The target is an FeS cluster biogenesis domain-containing protein from Lactobacillaceae. Its binding site is made mostly of loops, with some helix and strand residues. The binder is a 121-residue nanobody (VHH), numbered sequentially along the chain rather than by an antibody scheme. Structures and outcomes here are computational predictions, not measurements.

Target sequence: MELEIDAAVQAKLLSKLGPDKRVLLSYNDGVGPYSHHGLIALQVDFQIVIIAADMPMTDYEASLTTNLGTWYVKGYSTSLLDERMRLTLNTTYGTIQLSGNEMIDDNVEIVDASHNV

Starting binder: QVQLVESGGGVVQPGRSLRLSCAASGFTSSIRVMGWYRQAPGKQRELVARIVIINGAANYADSVKGRFTISRDNSKNTMYLQMNSLKPEDTAVYYCALKSRSGRGREILHWGQGTQVTVSS

Folding the sequences together gives this model.
């Protein structure tokens, strides 16, 4: 299961990444430490969540091979993903899009949780 | 053809309960999330409860939290809204909704026709 991250999306991530960080492609379904119970929307979207390397990985037992290293996903969420995927920037709206065979999510947020105590 | 059919609406006194049902048909394996919206007279339609199909996780609007419970019958593609401790401000048309994803299409939001819930003495 592979994820290609376009240069424009990499540029949005560069300052948040580091050797002491892990990256999650997180299905924001209200389950686990990195999903929030904020505003209710019918759509449940994937988020790019950045955590410190020593933070819990409960529920994130599956992985993606990316051109920015290994990213992690909730195991059950892999049924929503494709074998080959891409993150791209929509330059009209400035939003990050996740696609595989077709669009998976058209507004992927970056959440930096690495500074939460 | 995707179809959503609501039932269970009616007129009840404050403090009573109702259970709404939504039968979904014409879907393949692409249903990701189901929910209930409501629209009171003169107000915008609002999402009150959501259930994620893959793991059954549920979320609620603050105005109904603790009183309403969304659930799903795994075998029937049927969703329920148990509404307890009903208040006059819960008076609205309740709509079943879901999002599906076609194999090559985008996410599509589907609506039922609605069922009236009236809470008055």
């Amino acid at each position: 299961m592979e994820l290609e991250i376009d240069a424009a999306v990499q540029a949005k991530l560069l300052s948040k990444l580091g050797p002491d960080k892990r990256v999650l492609l997180s299905y924001n379904d209200g389950v686990g430490p990195y999903s929030h119970h904020g505003l209710i929307a019918l759509q449940v979207d994937f988020q790019i969540v950045i955590i410190a390397a020593d933070m819990p990985m409960t529920d994130y037992e599956a992985s993606l091979t990316t051109n920015l290293g290994t990213w992690y996903v909730k195991g059950y969420s892999t049924s929503l993903l494709d074998e080959r995927m891409r993150l791209t920037l929509n330059t009209t709206y400035g939003t990050i899009q996740l696609s595989g065979n077709e669009m998976i999510d058209d507004n992927v947020e970056i959440v930096d949780a690495s500074h939460n105590v | 053809q995707v179809q959503l059919v609501e039932s269970g609406g009616g007129v009840v006194q404050p403090g009573r309960s109702l259970r709404l049902s939504c039968a979904a048909s014409g879907f393949t394996s692409s249903i990701r999330v189901m929910g209930w919206y409501r629209q009171a007279p003169g107000k915008q339609r609002e999402l009150v409860a959501r259930i994620v199909i893959i793991n059954g996780a549920a979320n609620y609007a603050d105005s109904v939290k603790g009183r309403f419970t969304i659930s799903r019958d795994n075998s029937k593609n049927t969703m329920y809204l148990q509404m307890n401790s009903l208040k006059p401000e819960d008076t609205a048309v309740y709509y079943c909704a879901l999002k599906s994803r076609s194999g090559r299409g985008r996410e599509i939001l589907h609506w039922g026709q609605g069922t009236q819930v009236t809470v008055s003495s």

Each variant is made from, and compared with, the incumbent, meaning the best design so far.

## Variant 1: leucine at 32

The binder's R32, in CDR1, rests against target L80. With R to L at position 32, the binder is predicted to bind much as before, so the incumbent stays. Leucine only grazes target Y27, V44 and L80, apparently trading one modest contact for another.

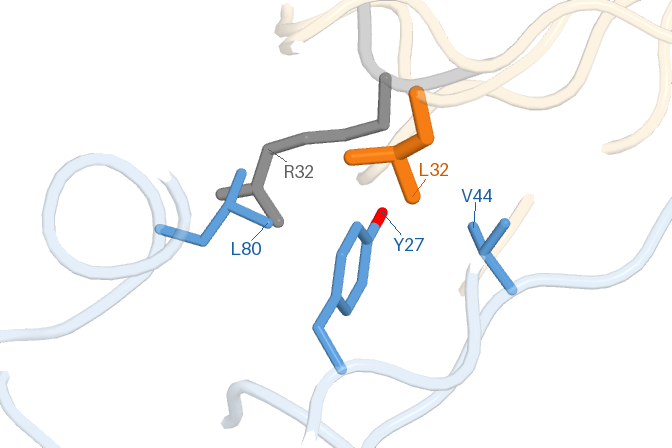
R to L at position 32, with the old side chain gray, the new one orange, and target Y27, V44 and L80 blue. These views use one predicted model apiece and draw its polar contacts as dashes; the text counts only contacts that most of the models share.

## Variant 2: lysine at 35

Binder G35, in CDR1, just brushes target L42. Once G to K at position 35 is introduced, the predicted interaction weakens sharply. No reliable pose emerges, but a long, charged side chain probably cannot fit beside L42.

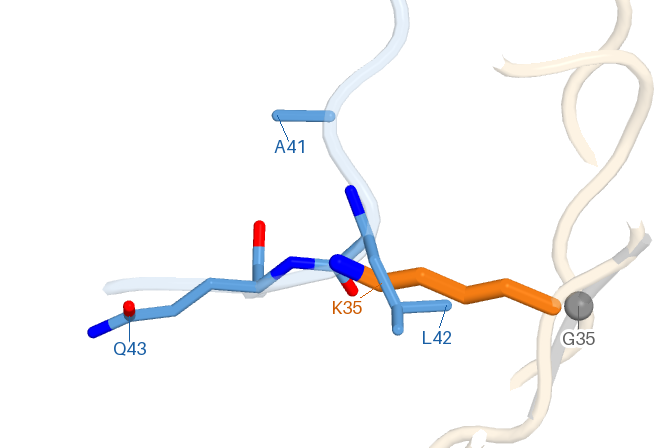
G to K at position 35, overlaid on the earlier pose, with target A41, L42 and Q43.

## Variant 3: histidine at 99

In CDR3, binder K99 lies against target L42 and Q43 and hydrogen-bonds to Q43. The computed effect of K to H at position 99: probable impairment, and a large one. The complex cannot be modelled with confidence. Histidine, shorter and mostly neutral, may be unable to reach lysine's partners.

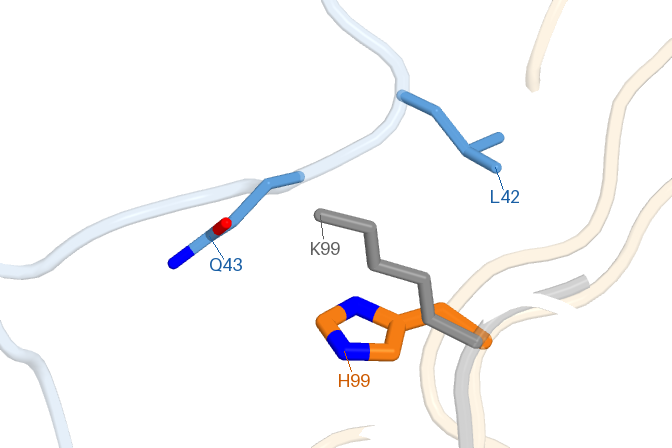
K to H at position 99, overlaid on the earlier pose, with target L42 and Q43.

## Variant 4: serine at 55

Consider N to S at position 55 in CDR2, where asparagine hydrogen-bonds to target D29 and Y76 and leans on Y76. Relative to the incumbent, predicted affinity is raised, and the mutation is carried forward. Serine keeps the D29 bond and the Y76 packing but gives up the Y76 bond. The smaller side chain may meet the aspartate with less strain.

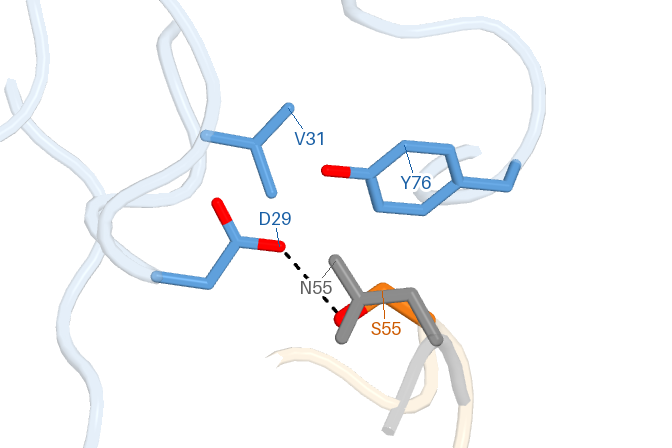
N to S at position 55, with target D29, V31 and Y76.

## Variant 5: glutamine at 32

R to Q at position 32 removes the charge from the CDR1 residue that touches target L80. Basically, this pushes predicted binding nowhere, and it is not kept. Glutamine scarcely reaches L80, while binder E107 gains packing against target Q43. The arginine's charge seems to contribute little.

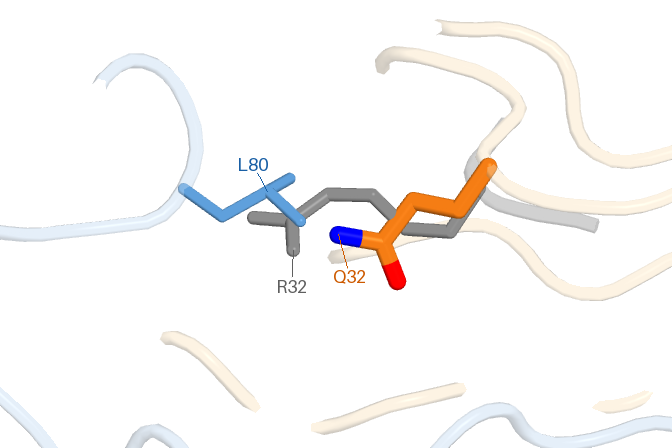
R to Q at position 32, with target L80.

## Variant 6: leucine at 107

E to L at position 107 replaces a CDR3 glutamate that hydrogen-bonds to target Q43. This variant gains predicted affinity and becomes the incumbent. Leucine lies against target Q43 and V44. Binder V52 also meets target V44, binder K99 bonds to the target's L42 backbone, and binder R50 moves its backbone bond from target A41 to D29, though some packing is lost elsewhere. The gain may reflect this rearrangement, or the removal of a negative charge near target D45 and D106.

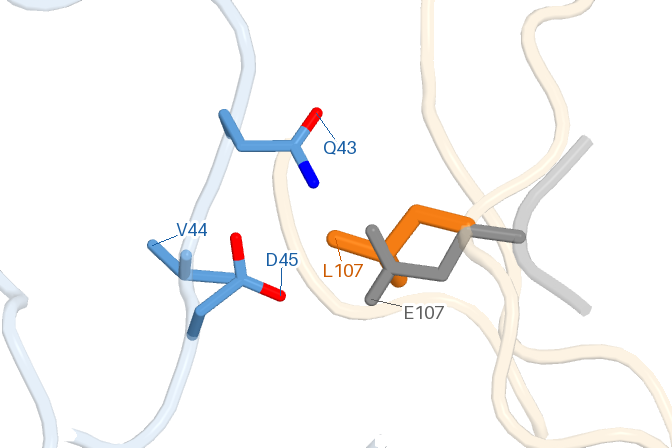
E to L at position 107, with the old binder overlaid on the new pose, beside target Q43, V44 and D45.

## Variant 7: valine at 54

Binder I54, in CDR2, nestles among target Y27, Y76, S77 and L80. With I to V at position 54, the binder is expected to bind about as before, so isoleucine stays. Valine loses S77, and binder L107 leaves target Q43. The aromatic and leucine contacts at position 54 survive, which probably suffices.

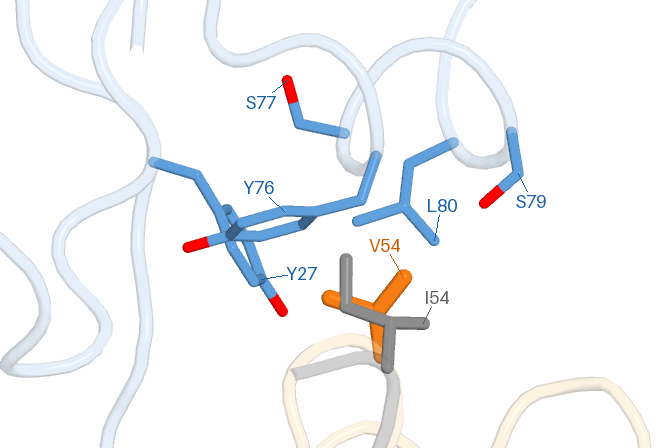
I to V at position 54, with target Y27, Y76, S77, S79 and L80.

## Variant 8: phenylalanine at 35

Binder G35 has no side chain and only slight contact with target L42. Once G to F at position 35 is introduced, the modelled interaction weakens greatly. There is no trustworthy pose to inspect. Since charged and aromatic replacements both fare badly, lack of room is the likely cause.

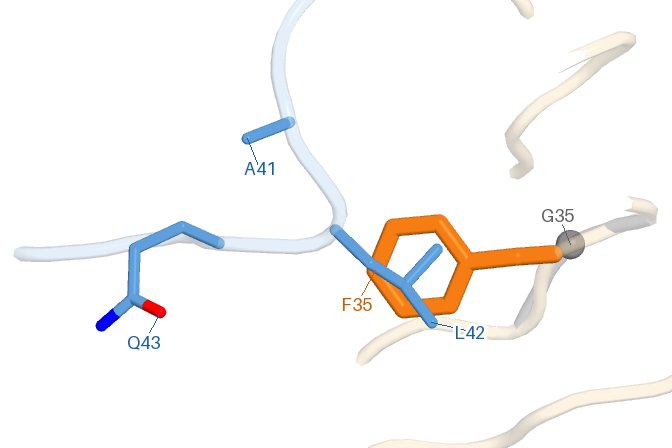
G to F at position 35, overlaid on the earlier pose, with target A41, L42 and Q43.

## Variant 9: phenylalanine at 32

R to F at position 32 puts an aromatic ring where arginine meets target L80. The predicted effect on binding: probable severe impairment. The ring still touches L80, but binder I54 loses target S77, and binder N59 loses both its bond to the target's H37 backbone and its contact with target L39. A rigid ring may displace the binder, although these losses do not clearly explain so large a drop.

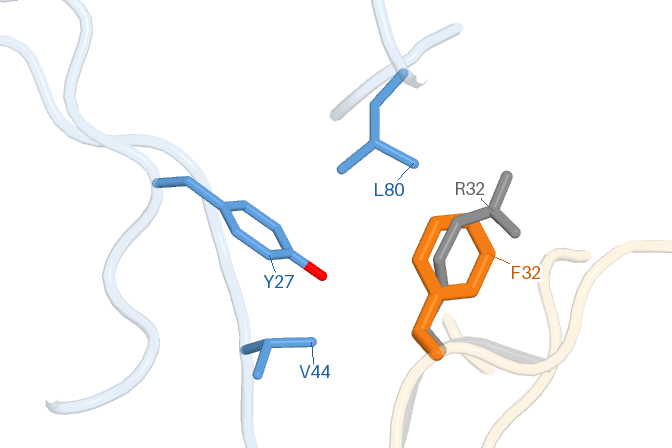
R to F at position 32, with target Y27, V44 and L80.

## Variant 10: asparagine at 50

Consider R to N at position 50 in CDR2, where arginine hydrogen-bonds to the backbone of target D29 and lies along target L39 and L42. Against the incumbent, computed affinity is greatly lowered. Asparagine retains only the L42 contact, and binder I54, N59 and L107 also lose contacts. It is probably too short to reach D29.

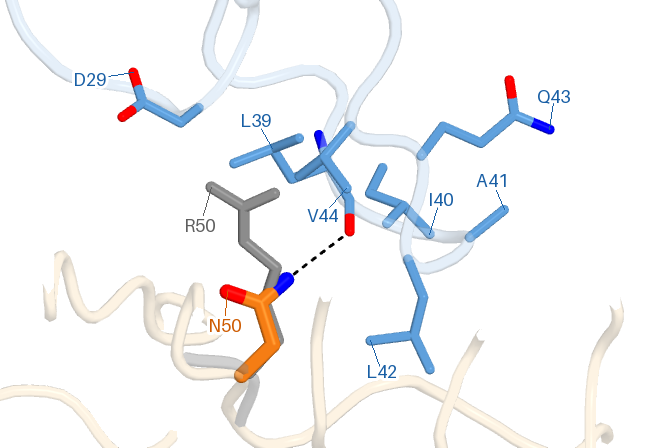
R to N at position 50, with target D29 and L39 through V44.

## Variant 11: histidine at 50

R to H at position 50 replaces the same arginine, which spans target D29, L39 and L42. Basically, this pushes predicted binding downward. Histidine keeps L39 and L42 but lacks the D29 backbone bond, and binder N59 and L107 lose contacts. The retained packing may explain why it costs less than asparagine.

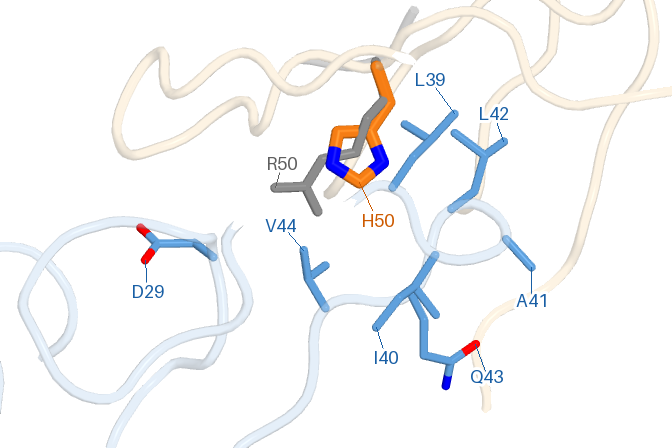
R to H at position 50, with target D29 and L39 through V44.

## Variant 12: lysine at 107

L to K at position 107 puts a positive charge where leucine touches target Q43 and V44. The variant roughly keeps its predicted affinity, and leucine stays. Lysine touches Q43 and forms salt bridges with target D45 and D106. Binder R32 moves from target L80 to Y27, V44 and D45, while binder R50 loses its bond to target D29. Such losses, and the cost of stripping water from charges, may cancel the new pairings.

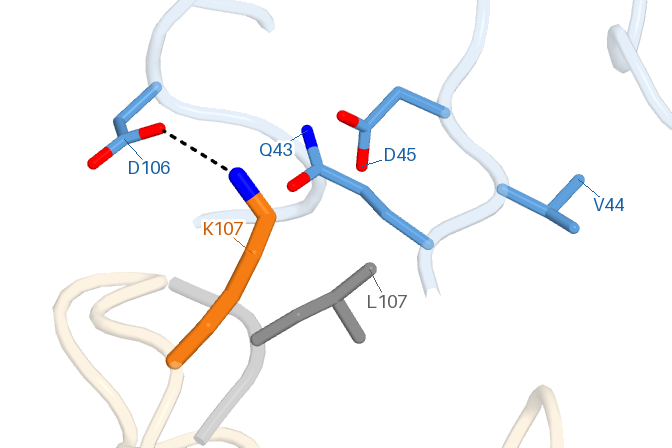
L to K at position 107, with target Q43, V44, D45 and D106.

## Variant 13: leucine at 32

The incumbent now carries S55 and L107, and its R32 still rests on target L80. With R to L at position 32, the binder is predicted to bind more avidly, and the mutation is carried forward. Leucine settles against target V44. Binder R101 gains packing and a backbone bond at target L80, and binder G103 pairs backbone to backbone with target M103, although binder N59 and L107 lose contacts. Because this mutation was neutral in the starting binder, its benefit appears to depend on S55, L107 or both.

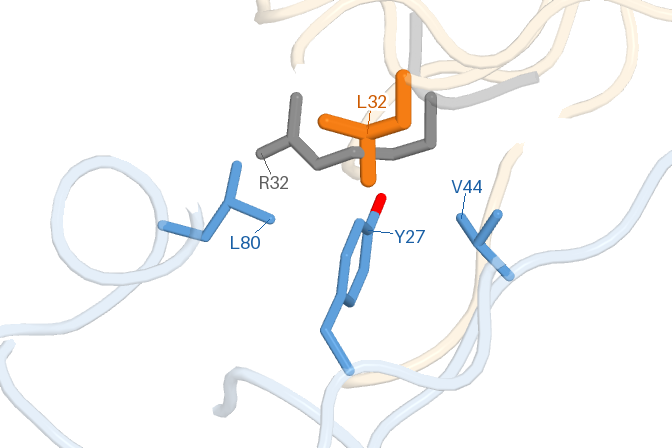
R to L at position 32, with target Y27, V44 and L80.

## Variant 14: valine at 101

Binder R101, in CDR3, lies against target L80 and hydrogen-bonds to its backbone. Once R to V at position 101 is introduced, the computed interaction weakens drastically. Valine merely skims target I104, and binder G103 and G105 lose their backbone bonds to target M103. The arginine probably holds CDR3 in place for that pairing.

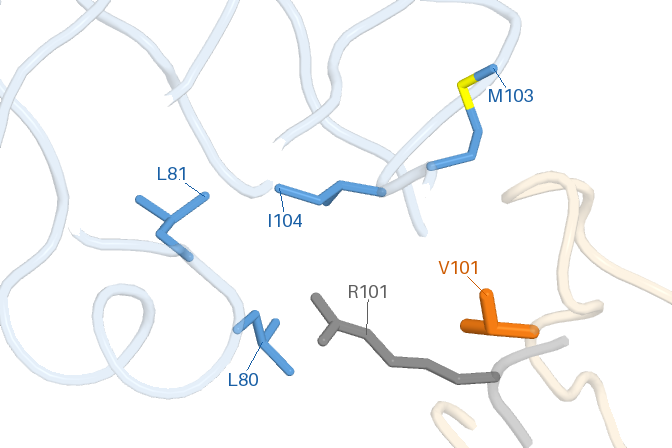
R to V at position 101, with target L80, L81, M103 and I104.

## Variant 15: leucine at 99

Binder K99 touches target L42 and hydrogen-bonds to both its backbone and target Q43. The predicted effect of K to L at position 99: probable major impairment. Leucine touches both residues but bonds to neither. Despite some new contacts elsewhere, binder Y37 loses target L42 and binder R101 loses its bond to target L80. Together with the histidine result, this suggests that the position needs a long hydrogen-bond donor.

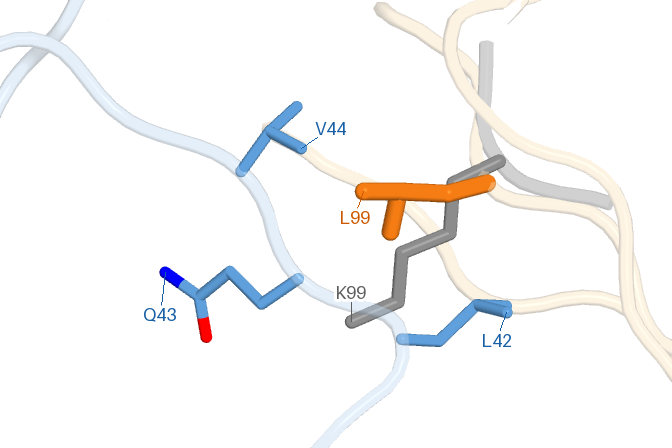
K to L at position 99, with target L42, Q43 and V44.

## Variant 16: tryptophan at 50

Consider R to W at position 50, where arginine now bonds to the backbones of target D29 and Q43. Relative to the incumbent, predicted affinity is steeply lowered. Tryptophan presses against target A41 and L42 but makes neither bond, and CDR3 loses its pairing with target M103. Bulk apparently cannot replace arginine's reach toward backbone carbonyls.

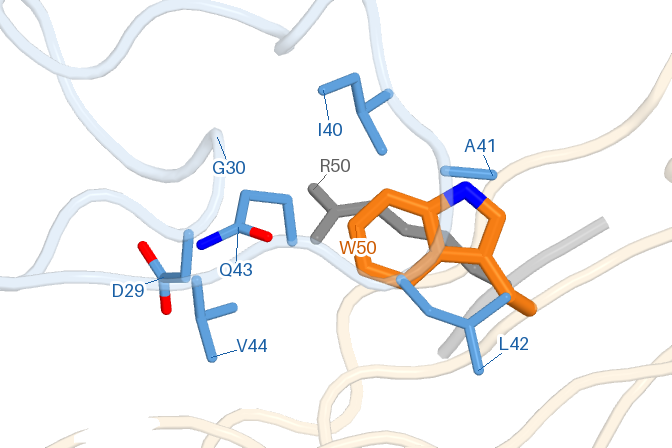
R to W at position 50, with target D29, G30 and I40 through V44.

## The best design and what the target favors

The best design is variant 13, which combines N to S at position 55, E to L at position 107 and R to L at position 32. It is predicted to bind far better than the start, with a confidently modelled interface.

Final binder: QVQLVESGGGVVQPGRSLRLSCAASGFTSSILVMGWYRQAPGKQRELVARIVIISGAANYADSVKGRFTISRDNSKNTMYLQMNSLKPEDTAVYYCALKSRSGRGRLILHWGQGTQVTVSS

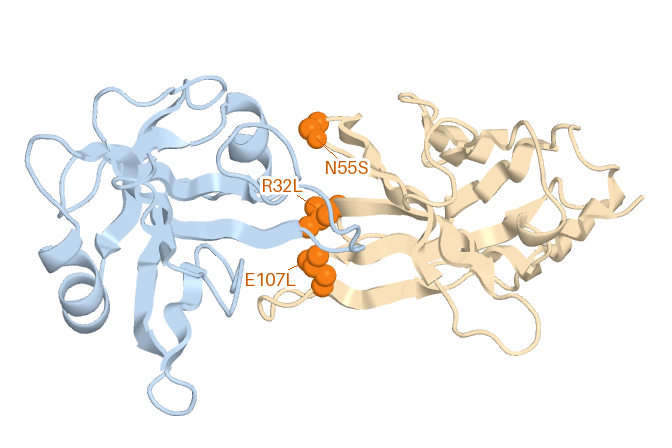
The whole final complex, with the target pale blue, the binder pale orange and the side chains that differ from the start as orange spheres.

The predictions favor a binder that surrounds target L42 with V33, Y37 and L47 and keeps glycine at position 35. Long, basic hydrogen-bond donors appear to carry the interface: R50 for the target's D29 and Q43 backbones, K99 for target L42 and Q43, and R101 for target L80. Binder G103 and G105 add backbone pairing with target M103, and binder R106 forms a salt bridge with target D106.

Around this core, the predictions prefer a small polar serine at binder position 55 and accept isoleucine or valine at 54. Leucine or lysine suits 107 better than glutamate, and leucine helps at 32 once S55 and L107 are present. They argue against large side chains at 35, phenylalanine at 32, and trading the donors at 50, 99 or 101 for shorter or hydrophobic residues.